Tuning a nanobody against a polyketide cyclase family protein

The surface this nanobody covers has two parts: a strand near the target's N-terminus, with the short loop leading into it, and a helical stretch near the C-terminus. Arginine and lysine side chains sit there among small hydrophobic ones. The target is an Actinomycetes protein of the polyketide cyclase / dehydrase and lipid transport family, and the sequence used may be just one domain of it.

Target: MQDVEVRRHVAAPVERVWELATDLEGAPRVVSGIESVEVLTPGPFAVGTRWRETRRIFGRSATEEMTVTAVEPHRSYTTEASGPGVRYVSGFAFAPSAGGGTDVTASFGAEPTTTVARVLGALTAPLGRRAIAKALAQDVADIATAAERG

Starting nanobody: QVQLVESGGGLVQAGDSLTLSCAASGRTYSIQYMGWFRQHPGKEREFVASISWSGSSTYYADSVKGRFTISRDDVKNMVYLQMNSLKPEDTAVYYCAATDIDADTTNADLYDYWGQGTQVTVSS

Structure prediction before any mutation:
């Protein structure tokens, strides 16, 4: 698995950060990398929640269907998506900081499910990891900015 | 580009303190985080500590938390690692590193700029 992990301190309570991070319908207004979100499963954010998330990457729109596969309320959640020969796993963790606020950890991994995808992933891994890290860092920074505004 | 120069390494006794310094020069406007990594003999580099360029956020590996303190001087473009209560297992080459990613990361390959390293040896 090709993993990227970024961390950021957010000067806001865990409950506020969690609310913003899990508000799927609000995400396009908060997260600059998200063009649109179509929620497929109404109801609260929980295991089994599904949505389509569209992002603009290098001038092209890309849409992925995301599924929540694990939730520990106000502590962490995991989402998964699938592409041709690849399974994507994302995670967010939230912990109260000793000095106040919230320490957010965000992670992303791509697990190739075919030999072809595994070889291609290995050949492009350093470039892909950096692009993913920047996107993930921006997502967390956007959530932090919104949470810190109150 | 960005140049990073470490200093302050040396041989000390267990329980001693040591301060490492890292001077950043060049196109420093692109730096978002600076950090310290260390490499034990025969091992890969491991994360030690990081600080945001603004100085508002600091992060530490569990193995050094409470003993090491990272800080910066924004006038001099310096980052410091104050290492207290040193143990023989802290023996390593310490590297200063910088990234333009606007978040902390423990992944060494996401840091673009590296110093040449400074040896810290802690004898029992």
């Amino acid at each position: 698995m090709q993993d990227v992990e970024v961390r950021r301190h957010v000067a806001a309570p865990v409950e506020r950060v969690w609310e913003l991070a899990t508000d799927l319908e609000g995400a396009p207004r908060v997260v600059s990398g998200i063009e649109s979100v179509e929620v497929l499963t109404p109801g609260p954010f929980a295991v089994g929640t599904r949505w389509r998330e569209t992002r603009r990457i290098f001038g092209r729109s890309a849409t992925e269907e995301m599924t929540v596969t694990a939730v520990e309320p106000h502590r962490s959640y995991t989402t998964e998506a699938s592409g041709p020969g690849v399974r994507y796993v994302s995670g967010f963790a939230f912990a109260p900081s000793a000095g106040g606020g919230t320490d957010v950890t965000a992670s992303f991994g791509a697990e190739p499910t075919t030999t072809v995808a595994r070889v291609l992933g290995a050949l492009t891994a350093p470039l892909g990891r950096r692009a993913i890290a920047k996107a993930l860092a921006q997502d967390v920074a956007d959530i932090a900015t919104a949470a810190e505004r109150g | 580009q960005v140049q990073l120069v470490e200093s302050g390494g040396g041989l000390v006794q267990a329980g001693d303190s040591l301060t490492l310094s890292c001077a950043a020069s060049g196109r420093t406007y692109s730096i978002q985080y600076m950090g310290w990594f260390r490499q034990h003999p025969g091992k890969e580099r491991e994360f030690v500590a990081s600080i945001s360029w603004s100085g508002s956020s600091t992060y530490y590996a569990d193995s050094v938390k409470g003993r090491f303190t990272i800080s910066r001087d924004d006038v001099k473009n310096m980052v410091y690692l104050q290492m207290n209560s040193l143990k023989p297992e802290d023996t390593a080459v310490y590297y200063c590193a910088a990234t333009d990613i606007d978040a902390d990361t423990t992944n060494a390959d996401l840091y673009d700029y590296w110093g040449q390293g400074t040896q810290v040896t802690v004898s029992s």

Every structure here is computed, and each verdict on binding comes from a prediction of the interface, not an experiment. Numbering runs sequentially along each chain, with no antibody scheme applied. On the target, the loop and strand span Q2 to H9, and the helical stretch spans R129 to A141. The nanobody meets them mainly with its CDR3 loop, helped by CDR2.

In each round, a script mutates the nanobody and the variant is compared with the reference, meaning the best design up to that point. Mutated positions are in CDR3 unless noted.

Round 1. Consider S57R and Y59W in CDR2, together with A103S. S57 only grazes target H9, Y59 lies against target R7 and hydrogen-bonds to the H9 backbone, and A103 rests on target V6 and A137. This combination is predicted to worsen binding greatly, and no reliable pose emerges. Serine may be too polar for the spot between strand and helix, but the added positive charge or the bulkier ring could equally be responsible.

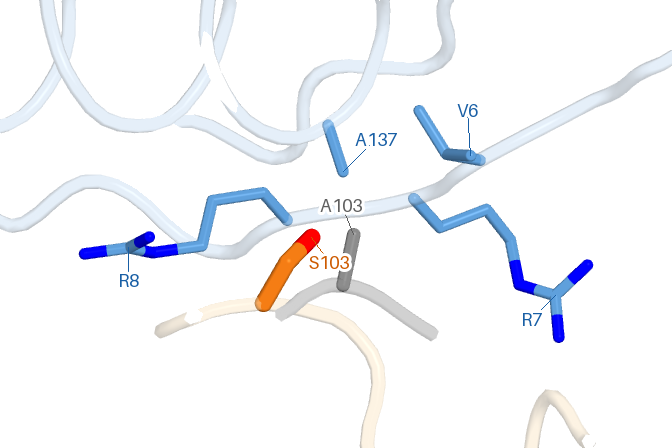
A103S beside target V6, R7, R8 and A137, with the old side chain gray, the new one orange and target residues blue. Only one of the repeated predictions is pictured each time, with dashes for its possible hydrogen bonds; only those that persist from model to model count as bonds in the text.

Round 2. The mutations are I101Y, D102E and N107Q. I101 leans on target K134, D102 holds target R8 through a salt bridge and a backbone hydrogen bond, and N107 just brushes target D3, E5 and R129. The variant is predicted to bind far more avidly than the reference, and it takes over that role.

Y101 now lies against target A133, while E102 keeps both links to R8 and also reaches target A141. Q107 hydrogen-bonds to the D3 and E5 backbones and to R129, and packs against target V4 and E5, although nanobody D112 loses its salt bridge to target R130. Glutamine's extra carbon plausibly brings its amide within reach of the strand, but the three mutations share the credit.

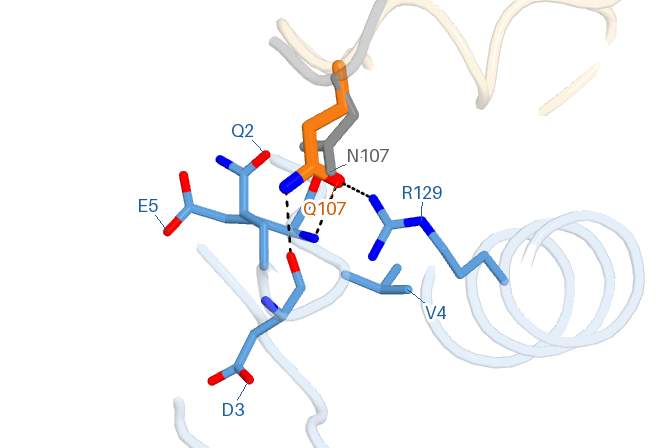
N107Q beside target Q2, D3, V4, E5 and R129.

Round 3. Next come Y101G, D104S and D109S. Y101 covers target A133, D104 pairs with target R7 both backbone to backbone and by a salt bridge, and D109 has a salt bridge to target R129 and a backbone hydrogen bond to R130. Versus the reference, this variant is modelled as a much weaker binder. It cannot be placed with confidence, perhaps because it gives up a packing ring and the acids facing both arginines at once.

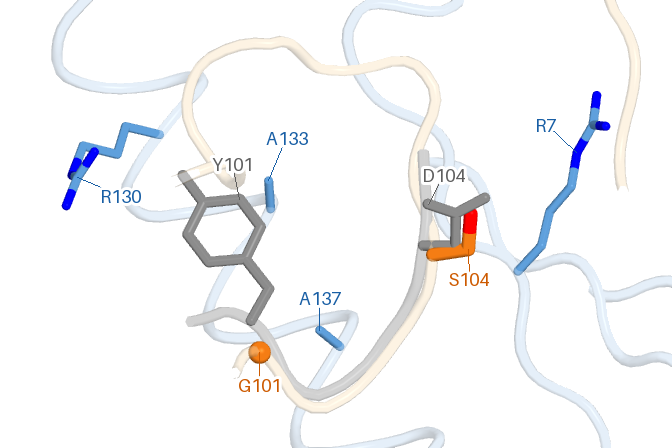
D104S and Y101G with target R7, R130, A133 and A137.

Round 4. This round combines A103S, Q107P and D109E. A103 sits on target V6 and A137, Q107 bonds to the target's D3 and E5 backbones and to R129, and D109 also pairs with R129. The model expects binding to fall sharply and finds no convincing pose. Glutamate keeps the charge, so the loss of the glutamine amide and the polar serine are the more obvious suspects, though none is tested alone.

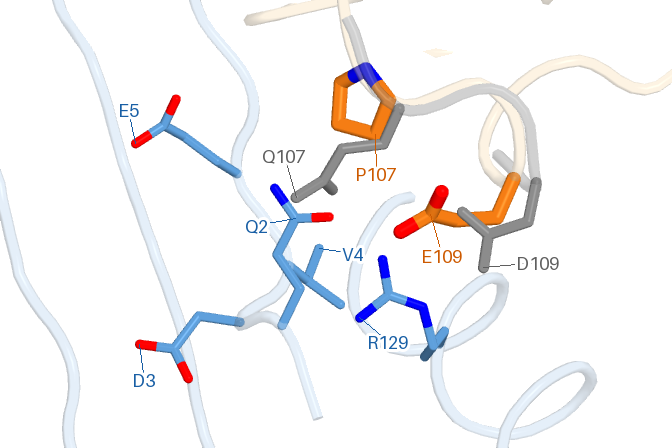
Q107P and D109E overlaid on the reference pose, near target D3, V4, E5 and R129.

Round 5. The changes are Y59F in CDR2, Q107L and L110V. Y59 touches target R7 and the H9 backbone, Q107 ties the target's strand to R129, and L110 lies across target R129, R130 and A133. The predicted outcome is a large loss of affinity, with no dependable pose. Phenylalanine and leucine lack the hydrogen-bonding groups they replace, and valine is shorter than leucine, so each could contribute.

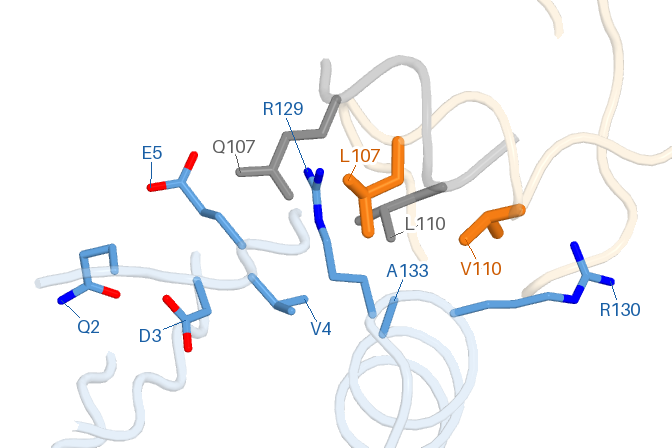
Q107L and L110V with target D3, V4, E5, R129, R130 and A133.

Round 6. Consider T105S, Q107P and L110F. T105 hydrogen-bonds to the backbone of target E5, Q107 works along the same strand, and L110 rests on the helix at target R129, R130 and A133. Together they are expected to weaken binding markedly.

S105 keeps the E5 bond and touches target V6, but P107 merely skims R129, and F110 moves along the helix to target A133, K134 and A137. Nanobody D112 gains salt bridges to R130 and K134, while Y59 loses its bond to target H9 and Y101 leaves A133. The new charge pairs apparently cannot offset the lost hydrogen bonds and rearranged packing.

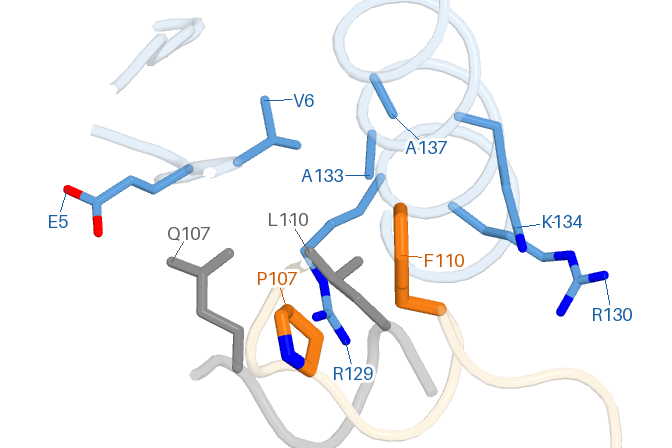
L110F and Q107P with target E5, V6, R129, R130, A133, K134 and A137.

Round 7. The single mutation Y111H replaces a residue that has no lasting contact with the target. The variant is predicted to bind more avidly than the reference, and Y111H is carried forward. Histidine makes no lasting contact either, so the interface does not explain the gain. An effect on the shape of CDR3 is one possibility.

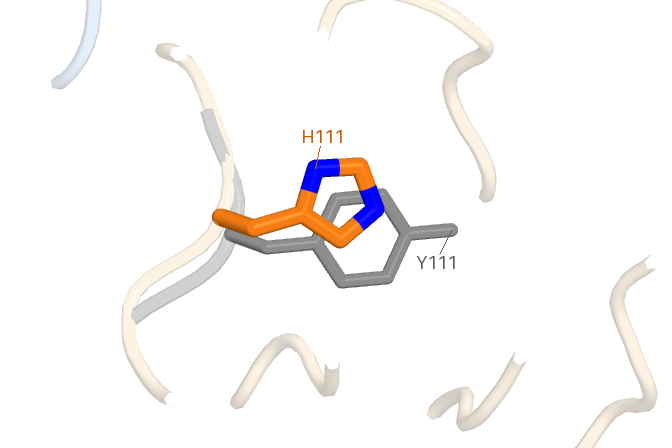
Y111H, with no target residue near enough to be drawn.

Round 8. T105P changes the threonine that hydrogen-bonds to the backbone of target E5. Versus the reference, this is expected to be a far weaker binder, and its placement is uncertain. Proline has neither a hydroxyl nor a backbone NH, and it restricts the chain's geometry. That likely makes it a poor fit for a segment running along a target strand, where serine at least preserved the bond.

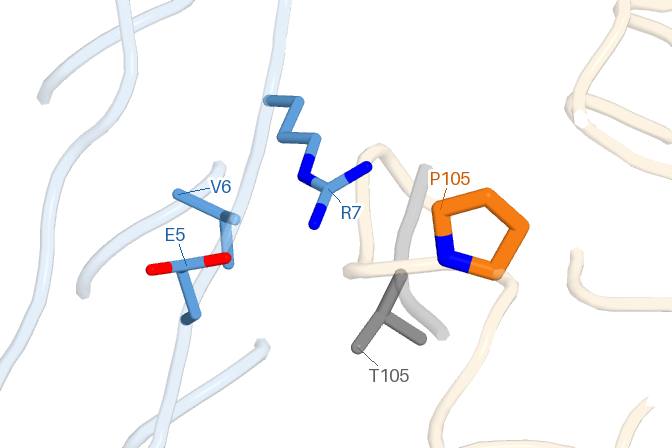
T105P beside target E5, V6 and R7.

Round 9. Here S57E in CDR2 is paired with D109G. S57 is in faint contact with target H9, and D109 forms a salt bridge with target R129. The model expects binding to drop steeply and settles on no clear pose. Glycine removes the charge pair and may loosen the loop, though the new acid in CDR2 cannot be ruled out.

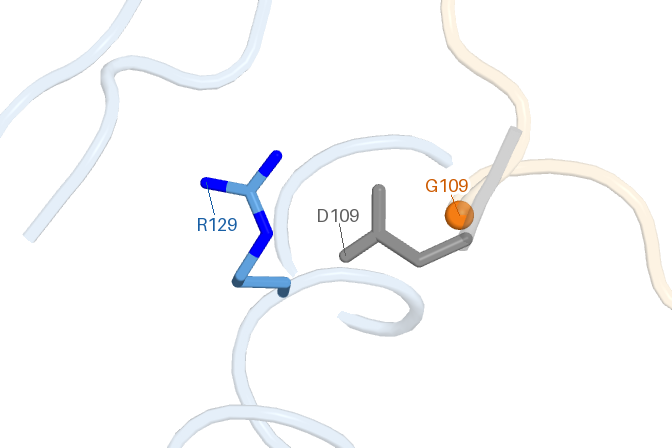
D109G overlaid on the reference pose, next to target R129.

Round 10. Y101E and E102Y exchange two neighbors. In the current reference, Y101 spreads over target A133, K134 and A137, while E102 pairs with target R8 and touches A141. The prediction is a major loss of affinity, without a trustworthy pose. The net charge is unchanged, which suggests that placement matters: the swap puts an acid by the helix's alanines and takes one away from R8.

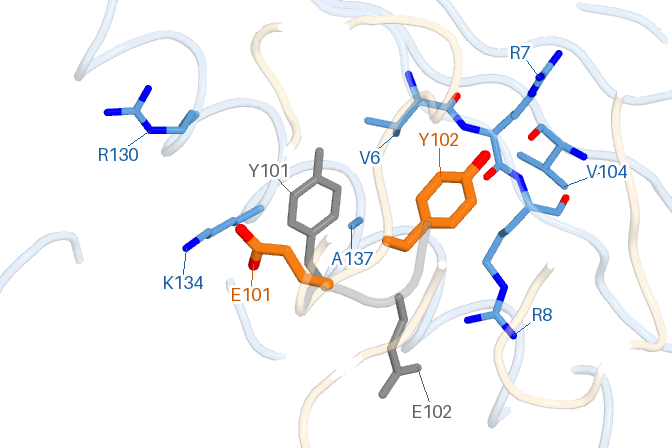
E102Y and Y101E overlaid on the reference pose, near target V6, R7, R8, R130, K134 and A137.

Round 11. Consider A103V, T105I and D112E. A103 nestles against target V6 and A137, T105 bonds to the target E5 backbone, and D112 now pairs with target K134. The set is predicted to worsen binding badly, leaving no credible pose. Valine may crowd the alanine's space and isoleucine lacks threonine's hydroxyl, whereas the change at 112 conserves the charge.

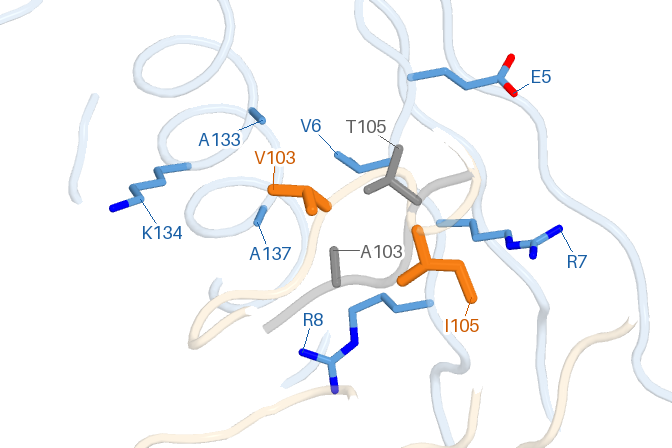
A103V and T105I overlaid on the reference pose, near target E5, V6, R7, A133 and A137.

Round 12. L110G alone removes the side chain lying on target R129, R130 and A133. The variant is expected to bind far less avidly than the reference, and the model cannot dock it confidently. Leucine probably supplies important nonpolar contact with the alanine and the carbon stems of the arginines. Glycine offers none of that and also makes the loop more flexible.

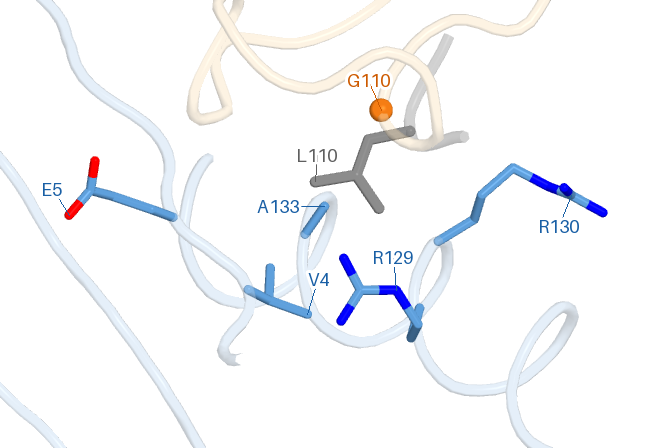
L110G overlaid on the reference pose, near target V4, R129, R130 and A133.

Round 13. A103T enlarges the alanine seated on target V6 and A137. Versus the reference, the variant is predicted to be a much poorer binder.

The pose shifts, and T103 hydrogen-bonds to the target E5 backbone and to R7. Nanobody E102 switches from target R8 to R7, Y59 comes off R7, and D100 loses its salt bridge to target K134. Threonine seems too large or too polar for the site, so the loop slides along the strand. This fits the earlier variants carrying serine and valine here.

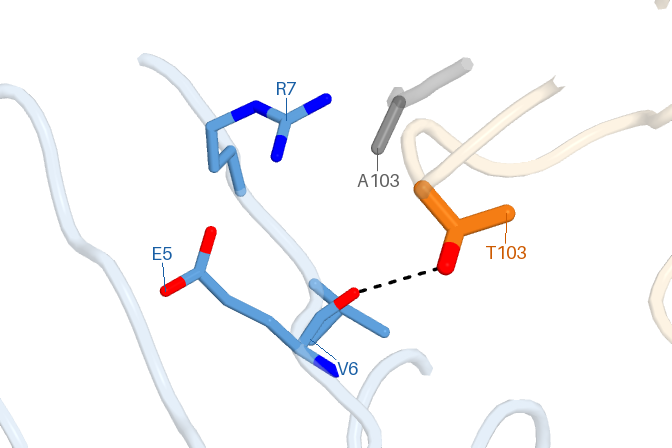
A103T by target E5, V6 and R7, with the old binder laid onto the new pose.

Round 14. The pair is T106D and L110F. T106 hardly reaches target R7, and L110 covers target R129, R130 and A133. The model expects a large fall in binding. D106 finds no steady partner, and F110 keeps both arginines but loses A133. As in round 6, a flat ring may fit this spot less well than leucine, although the unpaired acid could also be costly.

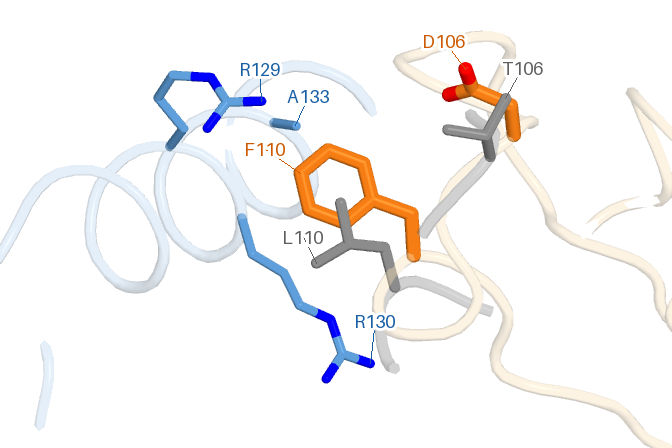
L110F and T106D, with the old binder laid onto the new pose and target R129, R130 and A133 drawn.

Round 15. This round brings E102D, D104N and L110P. E102 engages target R8 and A141, D104 runs alongside target R7 and forms a salt bridge with it, and L110 sits on the target helix. The predicted result is a heavy loss of affinity, with no well-defined pose. Aspartate at 102 did reach R8 in the starting design, so the neutralized 104 and the proline are likelier causes.

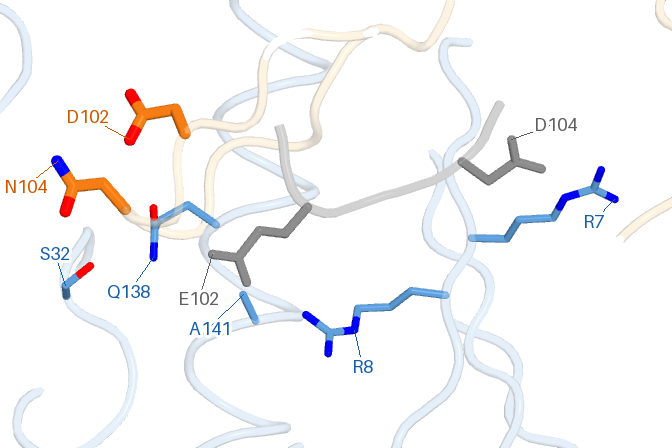
D104N and E102D overlaid on the reference pose, near target R7, R8, Q138 and A141.

Round 16. Consider D104E and D112E, which each lengthen an acid. D104 holds target R7 by backbone pairing, packing and a salt bridge, and D112 pairs with target K134. The two are predicted to improve binding, and the variant becomes the reference.

E104 keeps the same interactions with R7, while E112 has no steady target contact. The longer side chain may meet R7 more comfortably, but the contacts do not account for the gain or show which mutation supplies it. D112E also appeared in round 11, which points to the other mutations as the trouble there.

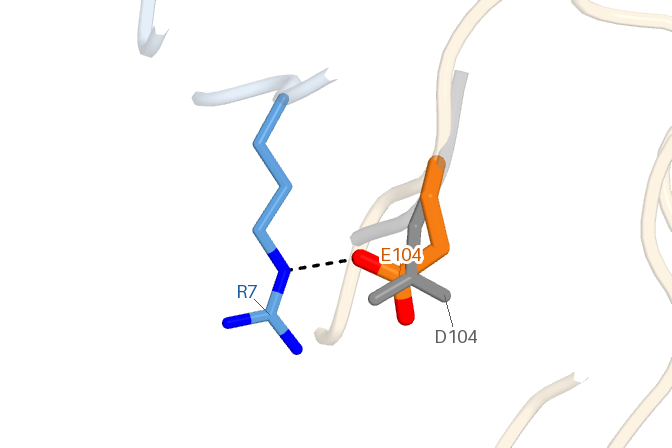
D104E beside target R7.

Round 17. Y101L replaces the ring resting on target A133 and K134. The variant is expected to bind about as well as the reference, which keeps its tyrosine. L101 covers the same residues plus target R130, and nanobody E102 gains contact with target A137, but D109 and L110 lose their contacts with R130. The trade looks even, suggesting that this position wants nonpolar bulk more than an aromatic ring.

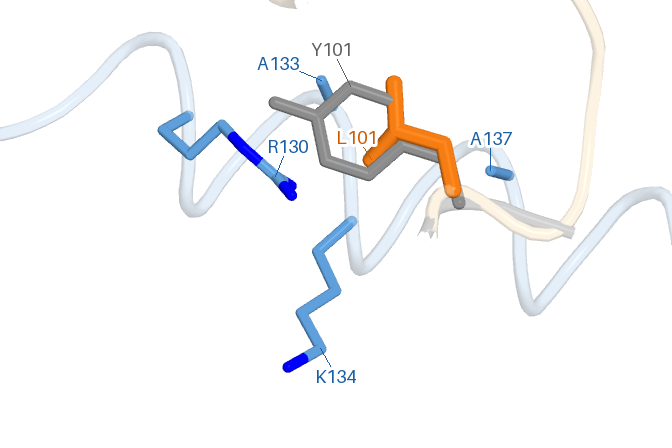
Y101L with target R130, A133, K134 and A137.

Round 18. The mutations are S57Y in CDR2, A103T and L110F. S57 lies at the edge of target H9, A103 fits against target V6 and A137, and L110 contacts target V4, R129, R130 and A133. Versus the reference, this is modelled as a far weaker binder, and no pose is predicted with confidence. A103T was harmful alone in round 13 and may be enough to explain this, so little can be said about the other two.

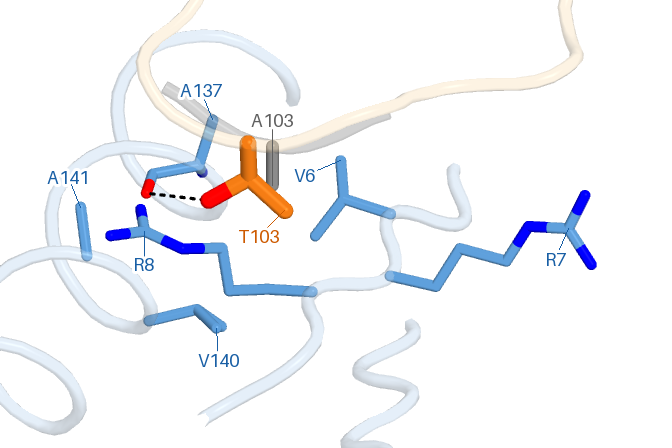
A103T with target V6, R7, R8, A137, V140 and A141.

The best design overall is the one from round 16, carrying I101Y, D102E, D104E, N107Q, Y111H and D112E. It is predicted to bind far better than the starting nanobody, and its modelled interface is confident.

Final nanobody: QVQLVESGGGLVQAGDSLTLSCAASGRTYSIQYMGWFRQHPGKEREFVASISWSGSSTYYADSVKGRFTISRDDVKNMVYLQMNSLKPEDTAVYYCAATDYEAETTQADLHEYWGQGTQVTVSS

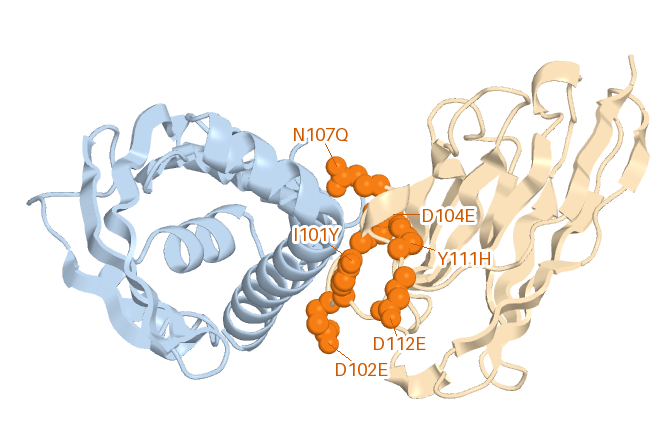
The whole final complex, with the target pale blue, the nanobody pale orange and the side chains that differ from the start as orange spheres.

What the predictions favor on this target is a CDR3 that follows the strand while also covering the helix. Along the strand, they favor glutamates at nanobody positions 102 and 104, facing target R8 and R7, with Y59 of CDR2 also resting on R7. They favor a small hydroxyl side chain at 105 and glutamine at 107, both bonding to the target's backbone. Between strand and helix, alanine at 103 fits against target V6 and A137.

On the helix, the preferred design has leucine at 110 over target R129, R130 and A133, tyrosine or leucine at 101, and aspartates at 100 and 109 for target K134 and R129. H111 and E112 also belong to it, for reasons the contacts leave open.

The clearest things to avoid, each predicted to be costly on its own, are threonine at 103, proline at 105 and glycine at 110. Evidence from combined mutations also argues against other replacements at 103 and 110, against losing the amide at 107, and against removing the acids that face the target's arginines.